Q: How does a nanobody grip a surface where greasy leucines lie among positively charged arginines? The target is a Letm1 RBD domain-containing protein from Chaetomiaceae.

Target: MAALLGLRVRSWTPGFMVRPRVRRRLEFLKVDDALLVAAGGASVLEEEELRLACTDRGVDVLGRGEGELRQVLERWLRLTDAQRLGEERREEAVRRLLLLKDTEWQG

Starting nanobody: QVQLVESGGGLVQPGGSLRLSCAASRSISDFVRMGWYRQAPGKERESVASHIALMGSSYADSVKGRFTISRDNAKNTVYLQMNSLKPEDTAVYYCTTRDLFSGEESWGQGTQVTVSS

The predicted pose of the binder on its target:
């Protein structure tokens, strides 16, 4: 019990403790989101690019149409808008959204 | 911290329509979950419609095809469009939201919907 509690405490200590794989993903998405916003948002992507962008963000694309996925990606960009949130809060939003969608990353 | 005020309820005949509104006291841009619950007299509160960001909308089987959840970020308002209303839809309807950052779940005080001839 004590060892398990110690592991749980360390696992749930400050949210700034980020595994290296997650860090690389956060940096990739930071650059990718900035490029998408600069280009005009999700509307600039063709269907194959759109599905990849959604997959990169932890979205299950199977069985979902292009129009729906475009709205999903636009929702992502609004939820993670660095100009609205600032850098620190944007990263927190991305981490929380990835956890919401990606149980594979948590095990 | 977030106040939610529902409106748009009332008395309506079977087959009629109502649109419920849920006005939030601050920007809804950060809400990761929005939902509508209802509670009929003597029954437990049940989920009617919900939307989770990136995962989409879901509906109770009893309202699928008749009810639609939506949002207007500019007005900080969440909607429930209720069509083809039935007496069984009579209940107090509650709006609920969950903030992405705090994880705080907020609830409105409810609005009465009565479907009766």
């Amino acid at each position: 019990m004590a060892a398990l509690l110690g592991l749980r405490v360390r696992s749930w200590t400050p949210g700034f403790m980020v595994r290296p794989r997650v860090r690389r993903r956060l940096e990739f998405l930071k650059v990718d989101d900035a490029l998408l916003v600069a280009a005009g948002g999700a509307s600039v992507l063709e269907e194959e690019e759109l599905r990849l962008a959604c997959t990169d963000r932890g979205v299950d694309v199977l069985g979902r149409g292009e129009g729906e996925l475009r709205q999903v990606l636009e929702r992502w960009l609004r939820l993670t808008d660095a100009q609205r949130l600032g850098e620190e809060r944007r990263e927190e939003a991305v981490r929380r959204l990835l956890l919401l969608k990606d149980t594979e990353w948590q095990g | 911290q977030v106040q939610l005020v529902e409106s748009g309820g009332g008395l309506v005949q079977p087959g009629g329509s109502l649109r419920l509104s849920c006005a939030a006291s601050r920007s809804i841009s950060d809400f990761v979950r929005m939902g509508w619950y209802r509670q009929a007299p003597g029954k437990e509160r049940e989920s009617v419609a919900s939307h989770i960001a990136l995962m989409g909308s879901s509906y109770a089987d009893s309202v699928k095809g008749r009810f639609t959840i939506s949002r207007d970020n500019a007005k900080n308002t969440v909607y429930l469009q209720m069509n083809s209303l039935k007496p069984e839809d009579t209940a107090v309807y509650y709006c609920t939201t969950r903030d992405l950052f705090s994880g705080e779940e907020s609830w409105g005080q409810g609005t009465q919907v009565t479907v009766s001839s």

A: It has to accommodate both kinds of chemistry. Every structure and binding effect here is computed, not measured. With each chain numbered sequentially, the binder's CDR1 loop pairs Asp30 with target Arg84, CDR2 sets Leu54 against a helical patch, and CDR3 contributes Leu100 and Phe101. The target has its own Leu100.

Q: In the first trial, does Ala53Ser bring about stronger binding than the starting design's?

A: No, predicted binding weakens greatly. Ala53, in CDR2, only grazes target Arg75, Leu79 and Leu100. Serine yields no reliable complex, and such light contacts don't explain why.

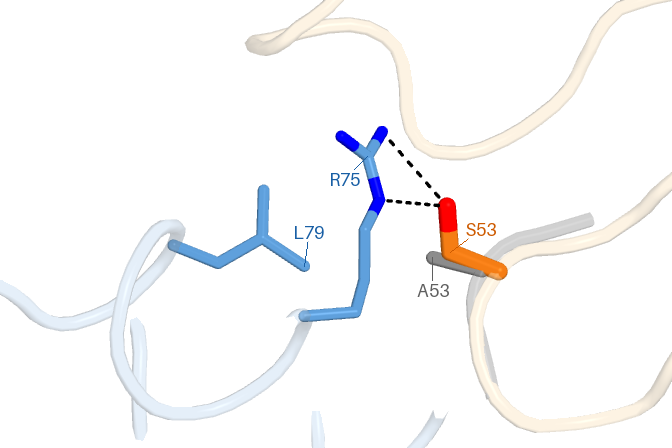
Ala53Ser beside target Arg75 and Leu79, with the old side chain gray, the new one orange and target residues blue. Throughout, dashed lines are the polar contacts of just the one model drawn; the text follows the consensus of the predictions, so the two can differ.

Q: Does Phe101Asp make this a weaker binder?

A: Yes, a much weaker one is predicted. Phe101 rests against target Leu85, Arg89, Glu92 and Ala93, and makes a backbone hydrogen bond to Arg96. Aspartate gives no dependable pose, plausibly because it removes the ring and brings negative charge near Glu92.

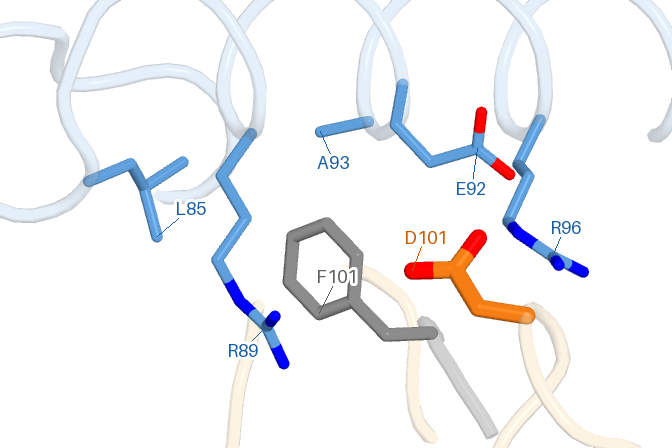
Phe101Asp among target Leu85, Arg89, Glu92, Ala93 and Arg96.

Q: Does Ile52Thr hurt binding?

A: Yes, it hurts predicted binding badly. Ile52, in CDR2, leans on target Leu100. The smaller, more polar threonine may cover that leucine poorly, though the variant's placement is uncertain.

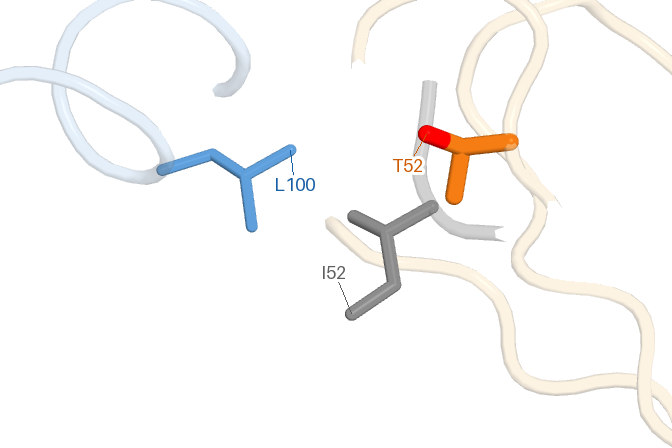
Ile52Thr beside target Leu100.

Q: Is the Leu100Val variant a stronger binder than the best design so far?

A: No, it is modelled as far weaker. Binder Leu100 nestles against target Ala93, Arg96 and Leu97. Valine is also hydrophobic, but perhaps too short to reach them, and no clear binding mode emerges.

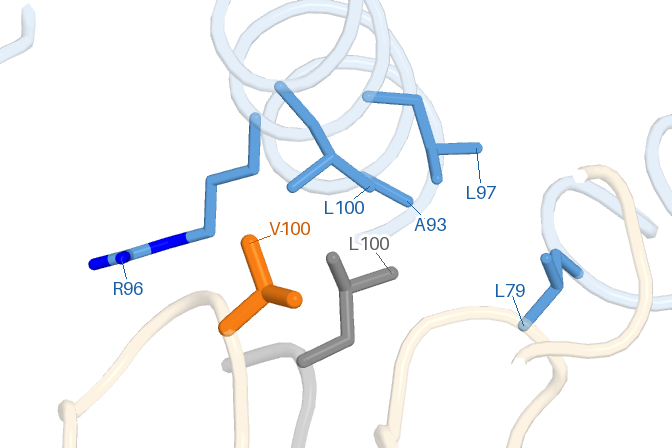
Binder Leu100Val near target Ala93, Arg96 and Leu97.

Q: Is the larger Leu100Tyr tolerated without loss of affinity?

A: No, much of the predicted affinity is lost, and the pose is unresolved. A rigid ring with a hydroxyl may not fit the space beside target Ala93 and Leu97.

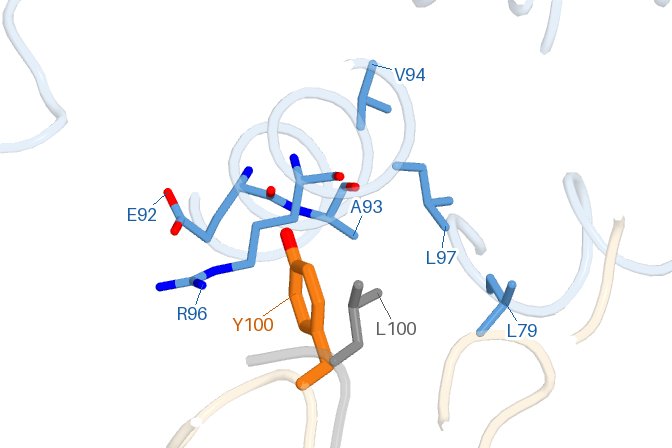
Binder Leu100Tyr near target Leu79, Ala93, Arg96 and Leu97.

Q: Does Ala53Met bring about stronger binding?

A: No, computed binding weakens sharply, with no trustworthy pose. Alanine's light touch on target Arg75 and Leu79 need not mean spare room, and methionine may crowd them.

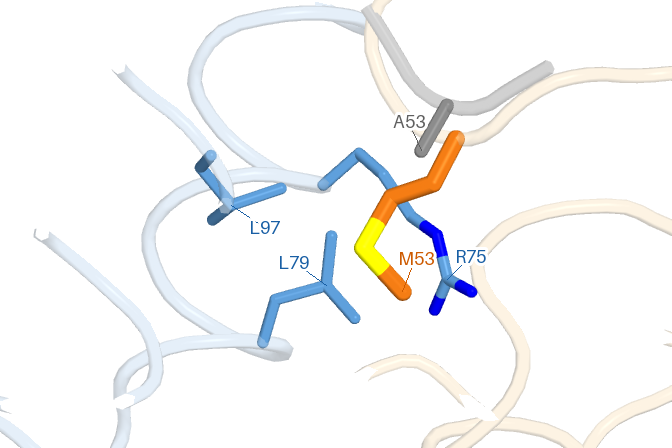
Ala53Met beside target Arg75, Leu79 and Leu97.

Q: Does Leu100Glu make the nanobody a weaker binder?

A: Yes, far weaker in the prediction. Glutamate could in principle pair with target Arg96, but no convincing complex forms. Burying a charge where leucine meets target Ala93 and Leu97 is probably costly.

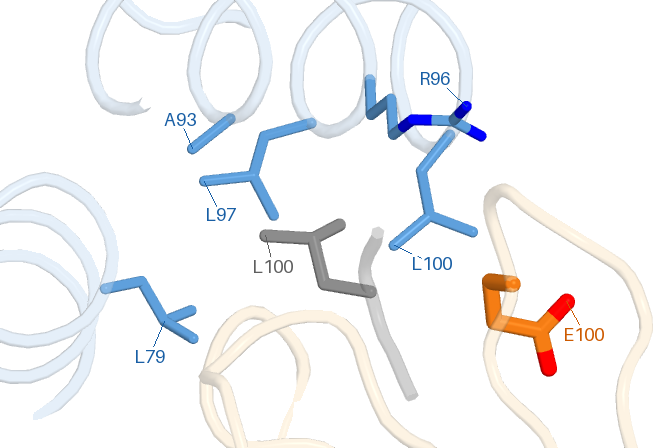
Binder Leu100Glu near target Ala93, Arg96 and Leu97.

Q: Does Leu54Ile hurt binding?

A: Yes, it is expected to hurt severely. Leu54 fits against target Val72, Arg75, Trp76 and Leu97, with a backbone hydrogen bond to Arg64. Isoleucine merely branches closer to the backbone, yet leaves the pose in doubt, suggesting that shape matters here.

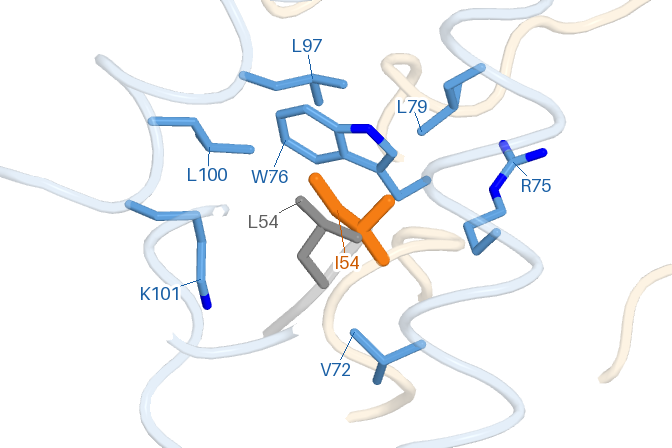
Leu54Ile among target Val72, Arg75, Trp76 and Leu97.

Q: Is Ser29Glu/Ala53Ser a stronger binder than the starting design, still the best so far?

A: Yes, it is predicted to be far stronger, and both changes are carried forward. Glu29, in CDR1, keeps serine's backbone hydrogen bond to target Arg75, adds a salt bridge to Arg78 and lies against Arg84. Ser53 hydrogen-bonds to target Arg75, which alanine only brushed, and binder Val32 now meets target Leu79.

Ala53Ser alone fares badly, so Glu29 may steady a pose in which the hydroxyl finds a partner. Glu29 is not tried alone, so whether serine adds anything is unknown.

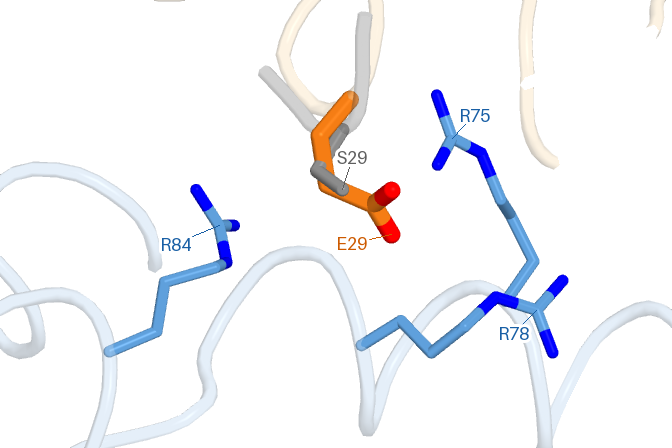
Ser29Glu beside target Arg75, Arg78 and Arg84.

Q: On that new design, is Asp30Gly/Phe101Ile tolerated without loss of affinity?

A: No, computed affinity falls steeply, and no pose is reliable. Glycine cannot keep Asp30's salt bridge to target Arg84, and isoleucine lacks the flat ring that lies against target Leu85 and Arg89. Either change could be responsible.

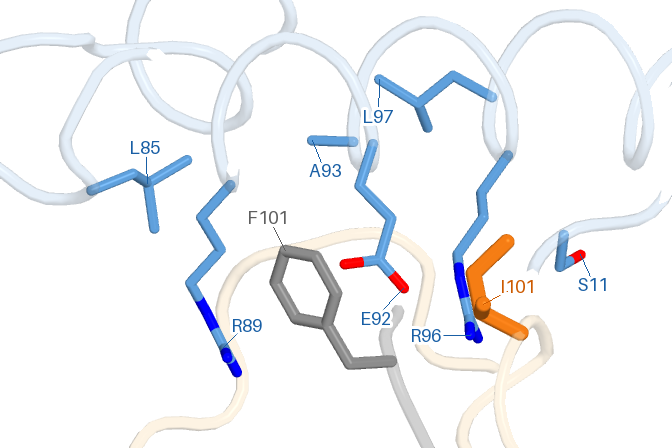
Phe101Ile among target Leu85, Arg89, Glu92, Ala93 and Arg96.

Q: Does Asp30Glu/Leu54Phe bring about stronger binding?

A: No, modelled binding weakens greatly, without a settled pose. The longer acid may misalign the bridge to target Arg84, or phenylalanine may overfill leucine's place by target Val72 and Trp76. This trial cannot separate the two.

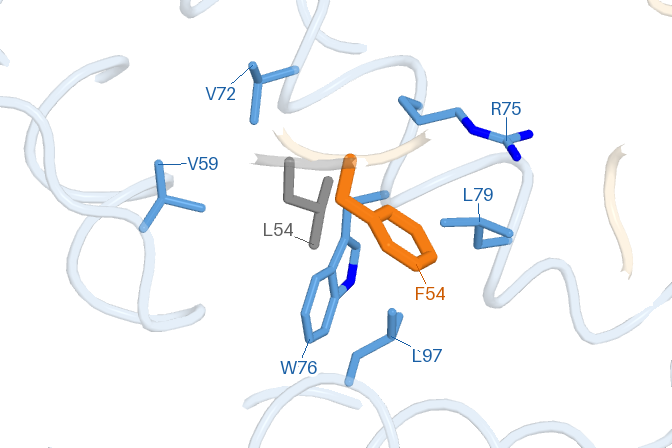
Leu54Phe among target Val72, Arg75, Trp76 and Leu97.

Q: Does Leu100Arg make it a weaker binder?

A: Yes, a far weaker one is predicted. Binder Leu100 now makes a backbone hydrogen bond to target Arg96 as well as its earlier contacts. Arginine leaves the docking uncertain, perhaps because it puts positive charge in a greasy spot beside that target arginine.

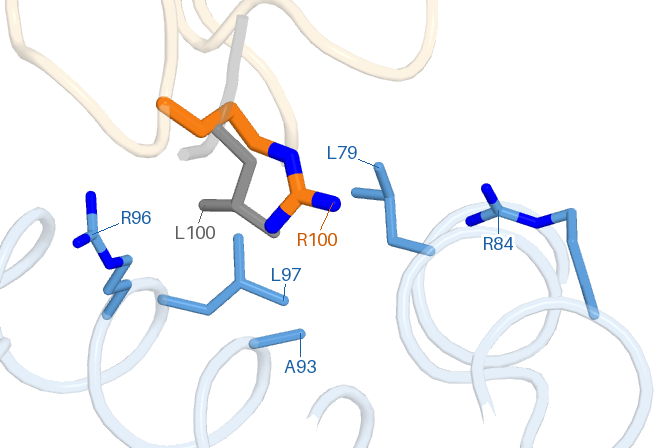
Binder Leu100Arg near target Arg84, Ala93, Arg96 and Leu97.

Q: Does Arg98Glu hurt binding?

A: No, it helps predicted binding, and this becomes the best design so far. Arg98, in CDR3, has no consistent target contact, and glutamate only skims target Trp105. Elsewhere, binder Val32, Ile52 and Met55 gain contact with target Leu100. The benefit may be indirect: reversing the charge could ease repulsion from this arginine-rich surface or let the loops settle closer.

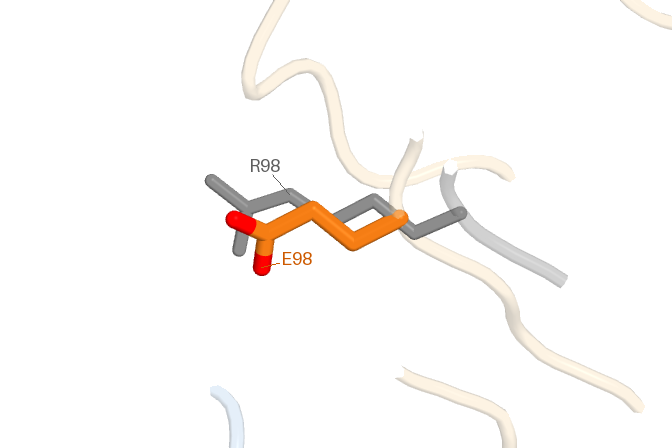
Arg98Glu, with no target residue near enough to be drawn.

Q: Is the Leu100Ile variant a stronger binder than that design?

A: No, it is computed to be far weaker. Isoleucine retains leucine's contacts with target Ala93, Arg96 and Leu97, backbone hydrogen bond included. The losses lie elsewhere: binder Val32 parts from target Leu100, binder Leu54 from target Leu97, and binder Ser53 loses its hydrogen bond to target Arg75. The altered branching seems to shift the wider fit.

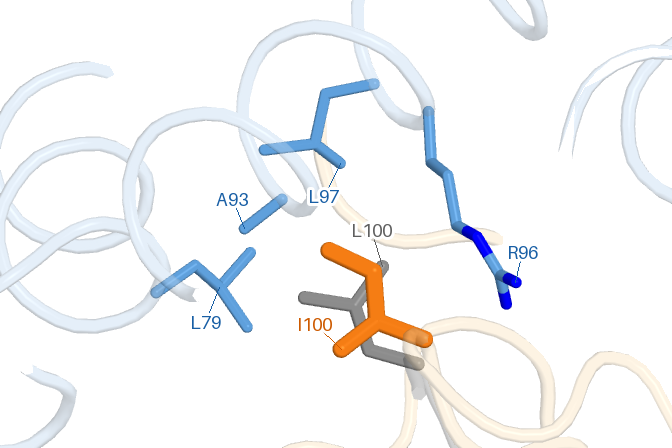
Binder Leu100Ile near target Leu79, Ala93, Arg96 and Leu97.

Q: Is Ile52Leu tolerated without loss of affinity?

A: No, predicted affinity drops heavily. Ile52 now sits against Leu100 and Asp102 in a target loop, whereas leucine gives no credible pose. Since threonine also fares badly, the position probably needs both isoleucine's shape and its hydrophobicity.

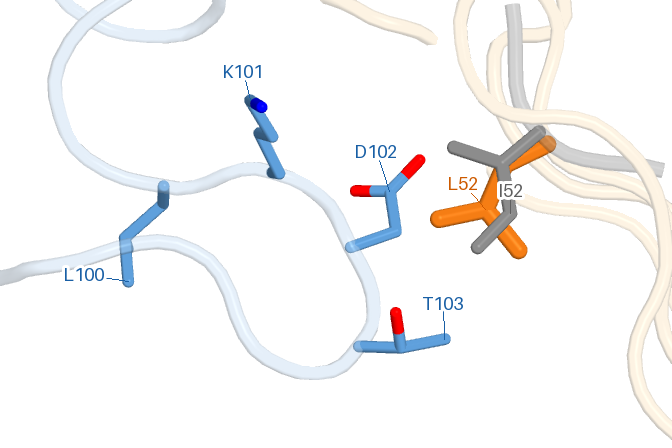
Ile52Leu beside target Leu100, Lys101, Asp102 and Thr103.

Q: Does Leu54Asp/Leu100Ile bring about stronger binding?

A: No, expected binding weakens greatly, and the binder sits differently. Asp54 keeps the backbone hydrogen bond to target Arg64 and forms a salt bridge with Arg75, but gives up leucine's packing against Val72, Arg75, Trp76 and Leu97. Binder Ile100 still holds target Arg96 and Leu97 but leaves Ala93. Leu100Ile is damaging alone, so aspartate's share is unclear; its new bridge does not rescue the pair.

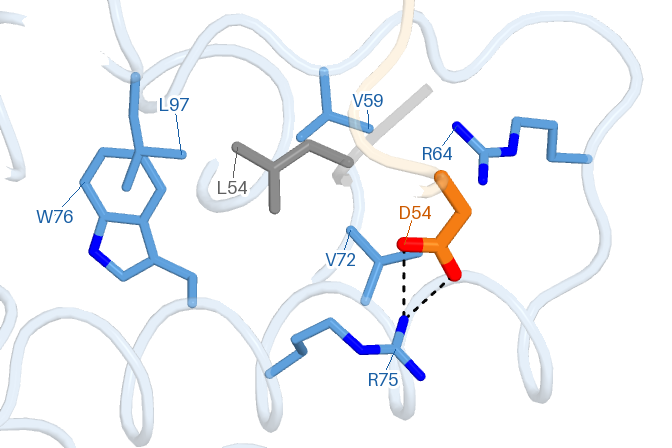
Leu54Asp among target Arg64, Val72, Arg75, Trp76 and Leu97.

Q: Does Leu100Gly/Ser102Gln make a weaker binder?

A: Yes, much weaker by prediction, with no well-defined complex. Glycine removes the side chain that meets target Ala93, Arg96 and Leu97, and may loosen CDR3. Ser102 hardly reaches target Arg96, so the missing leucine is the likelier cause, though neither change is isolated.

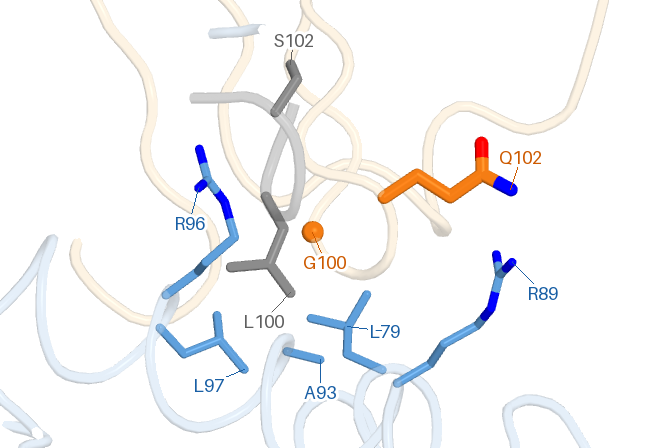
Binder Leu100Gly/Ser102Gln near target Arg89, Ala93, Arg96 and Leu97.

Q: Does Arg33Asn hurt binding?

A: Yes, modelled binding suffers badly. Arg33, in CDR1, hydrogen-bonds to the backbone of target Lys101 and Thr103 and lies against Trp105. Asparagine, presumably too short, makes no lasting contact. Binder Leu54 picks up target Lys101, but binder Ile52 and Met55 lose target Leu100, and Met55 also loses target Asp102. Arg33 therefore appears to anchor this target loop.

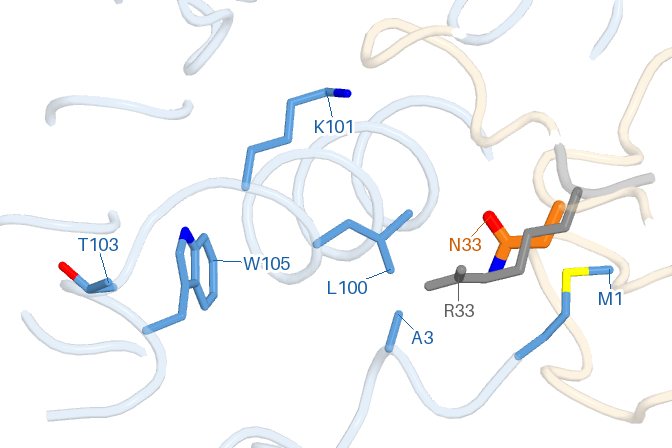
Arg33Asn near target Leu100, Lys101, Thr103 and Trp105.

Q: Which design is best overall?

A: The one carrying Ser29Glu/Ala53Ser/Arg98Glu. It is predicted to bind far better than the start, with a confidently modelled interface.

Final nanobody: QVQLVESGGGLVQPGGSLRLSCAASRSIEDFVRMGWYRQAPGKERESVASHISLMGSSYADSVKGRFTISRDNAKNTVYLQMNSLKPEDTAVYYCTTEDLFSGEESWGQGTQVTVSS

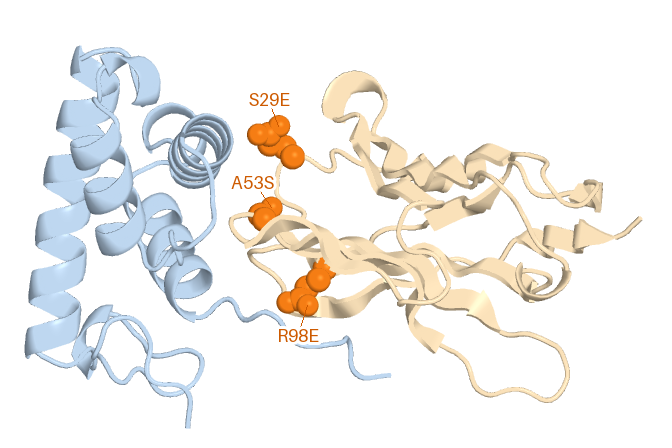
The whole final complex, with the target pale blue, the binder pale orange and the side chains changed by Ser29Glu/Ala53Ser/Arg98Glu as orange spheres.

Q: What does this target want from a binder?

A: The predictions favor precisely shaped hydrophobic side chains, with acids facing the target's arginines. Binder Leu54 belongs against target Val72 and Trp76, binder Leu100 and Phe101 around target Ala93 and Arg96, and binder Ile52 on target Leu100.

Among the polar positions, they favor Glu29, which in the final complex bridges to target Arg75 and Arg78, and Asp30 opposite target Arg84. Ser53 suits target Arg75 when Glu29 accompanies it. Glutamate is preferred to arginine at binder position 98, but positive charge should not be removed everywhere, since binder Arg33 reaches the backbone of the target loop.

They disfavor resizing the hydrophobic anchors or making them polar or charged, even with a target arginine nearby. Exchanging leucine and isoleucine is also best avoided: at binder positions 52, 54 and 100, that small change carries a large predicted cost.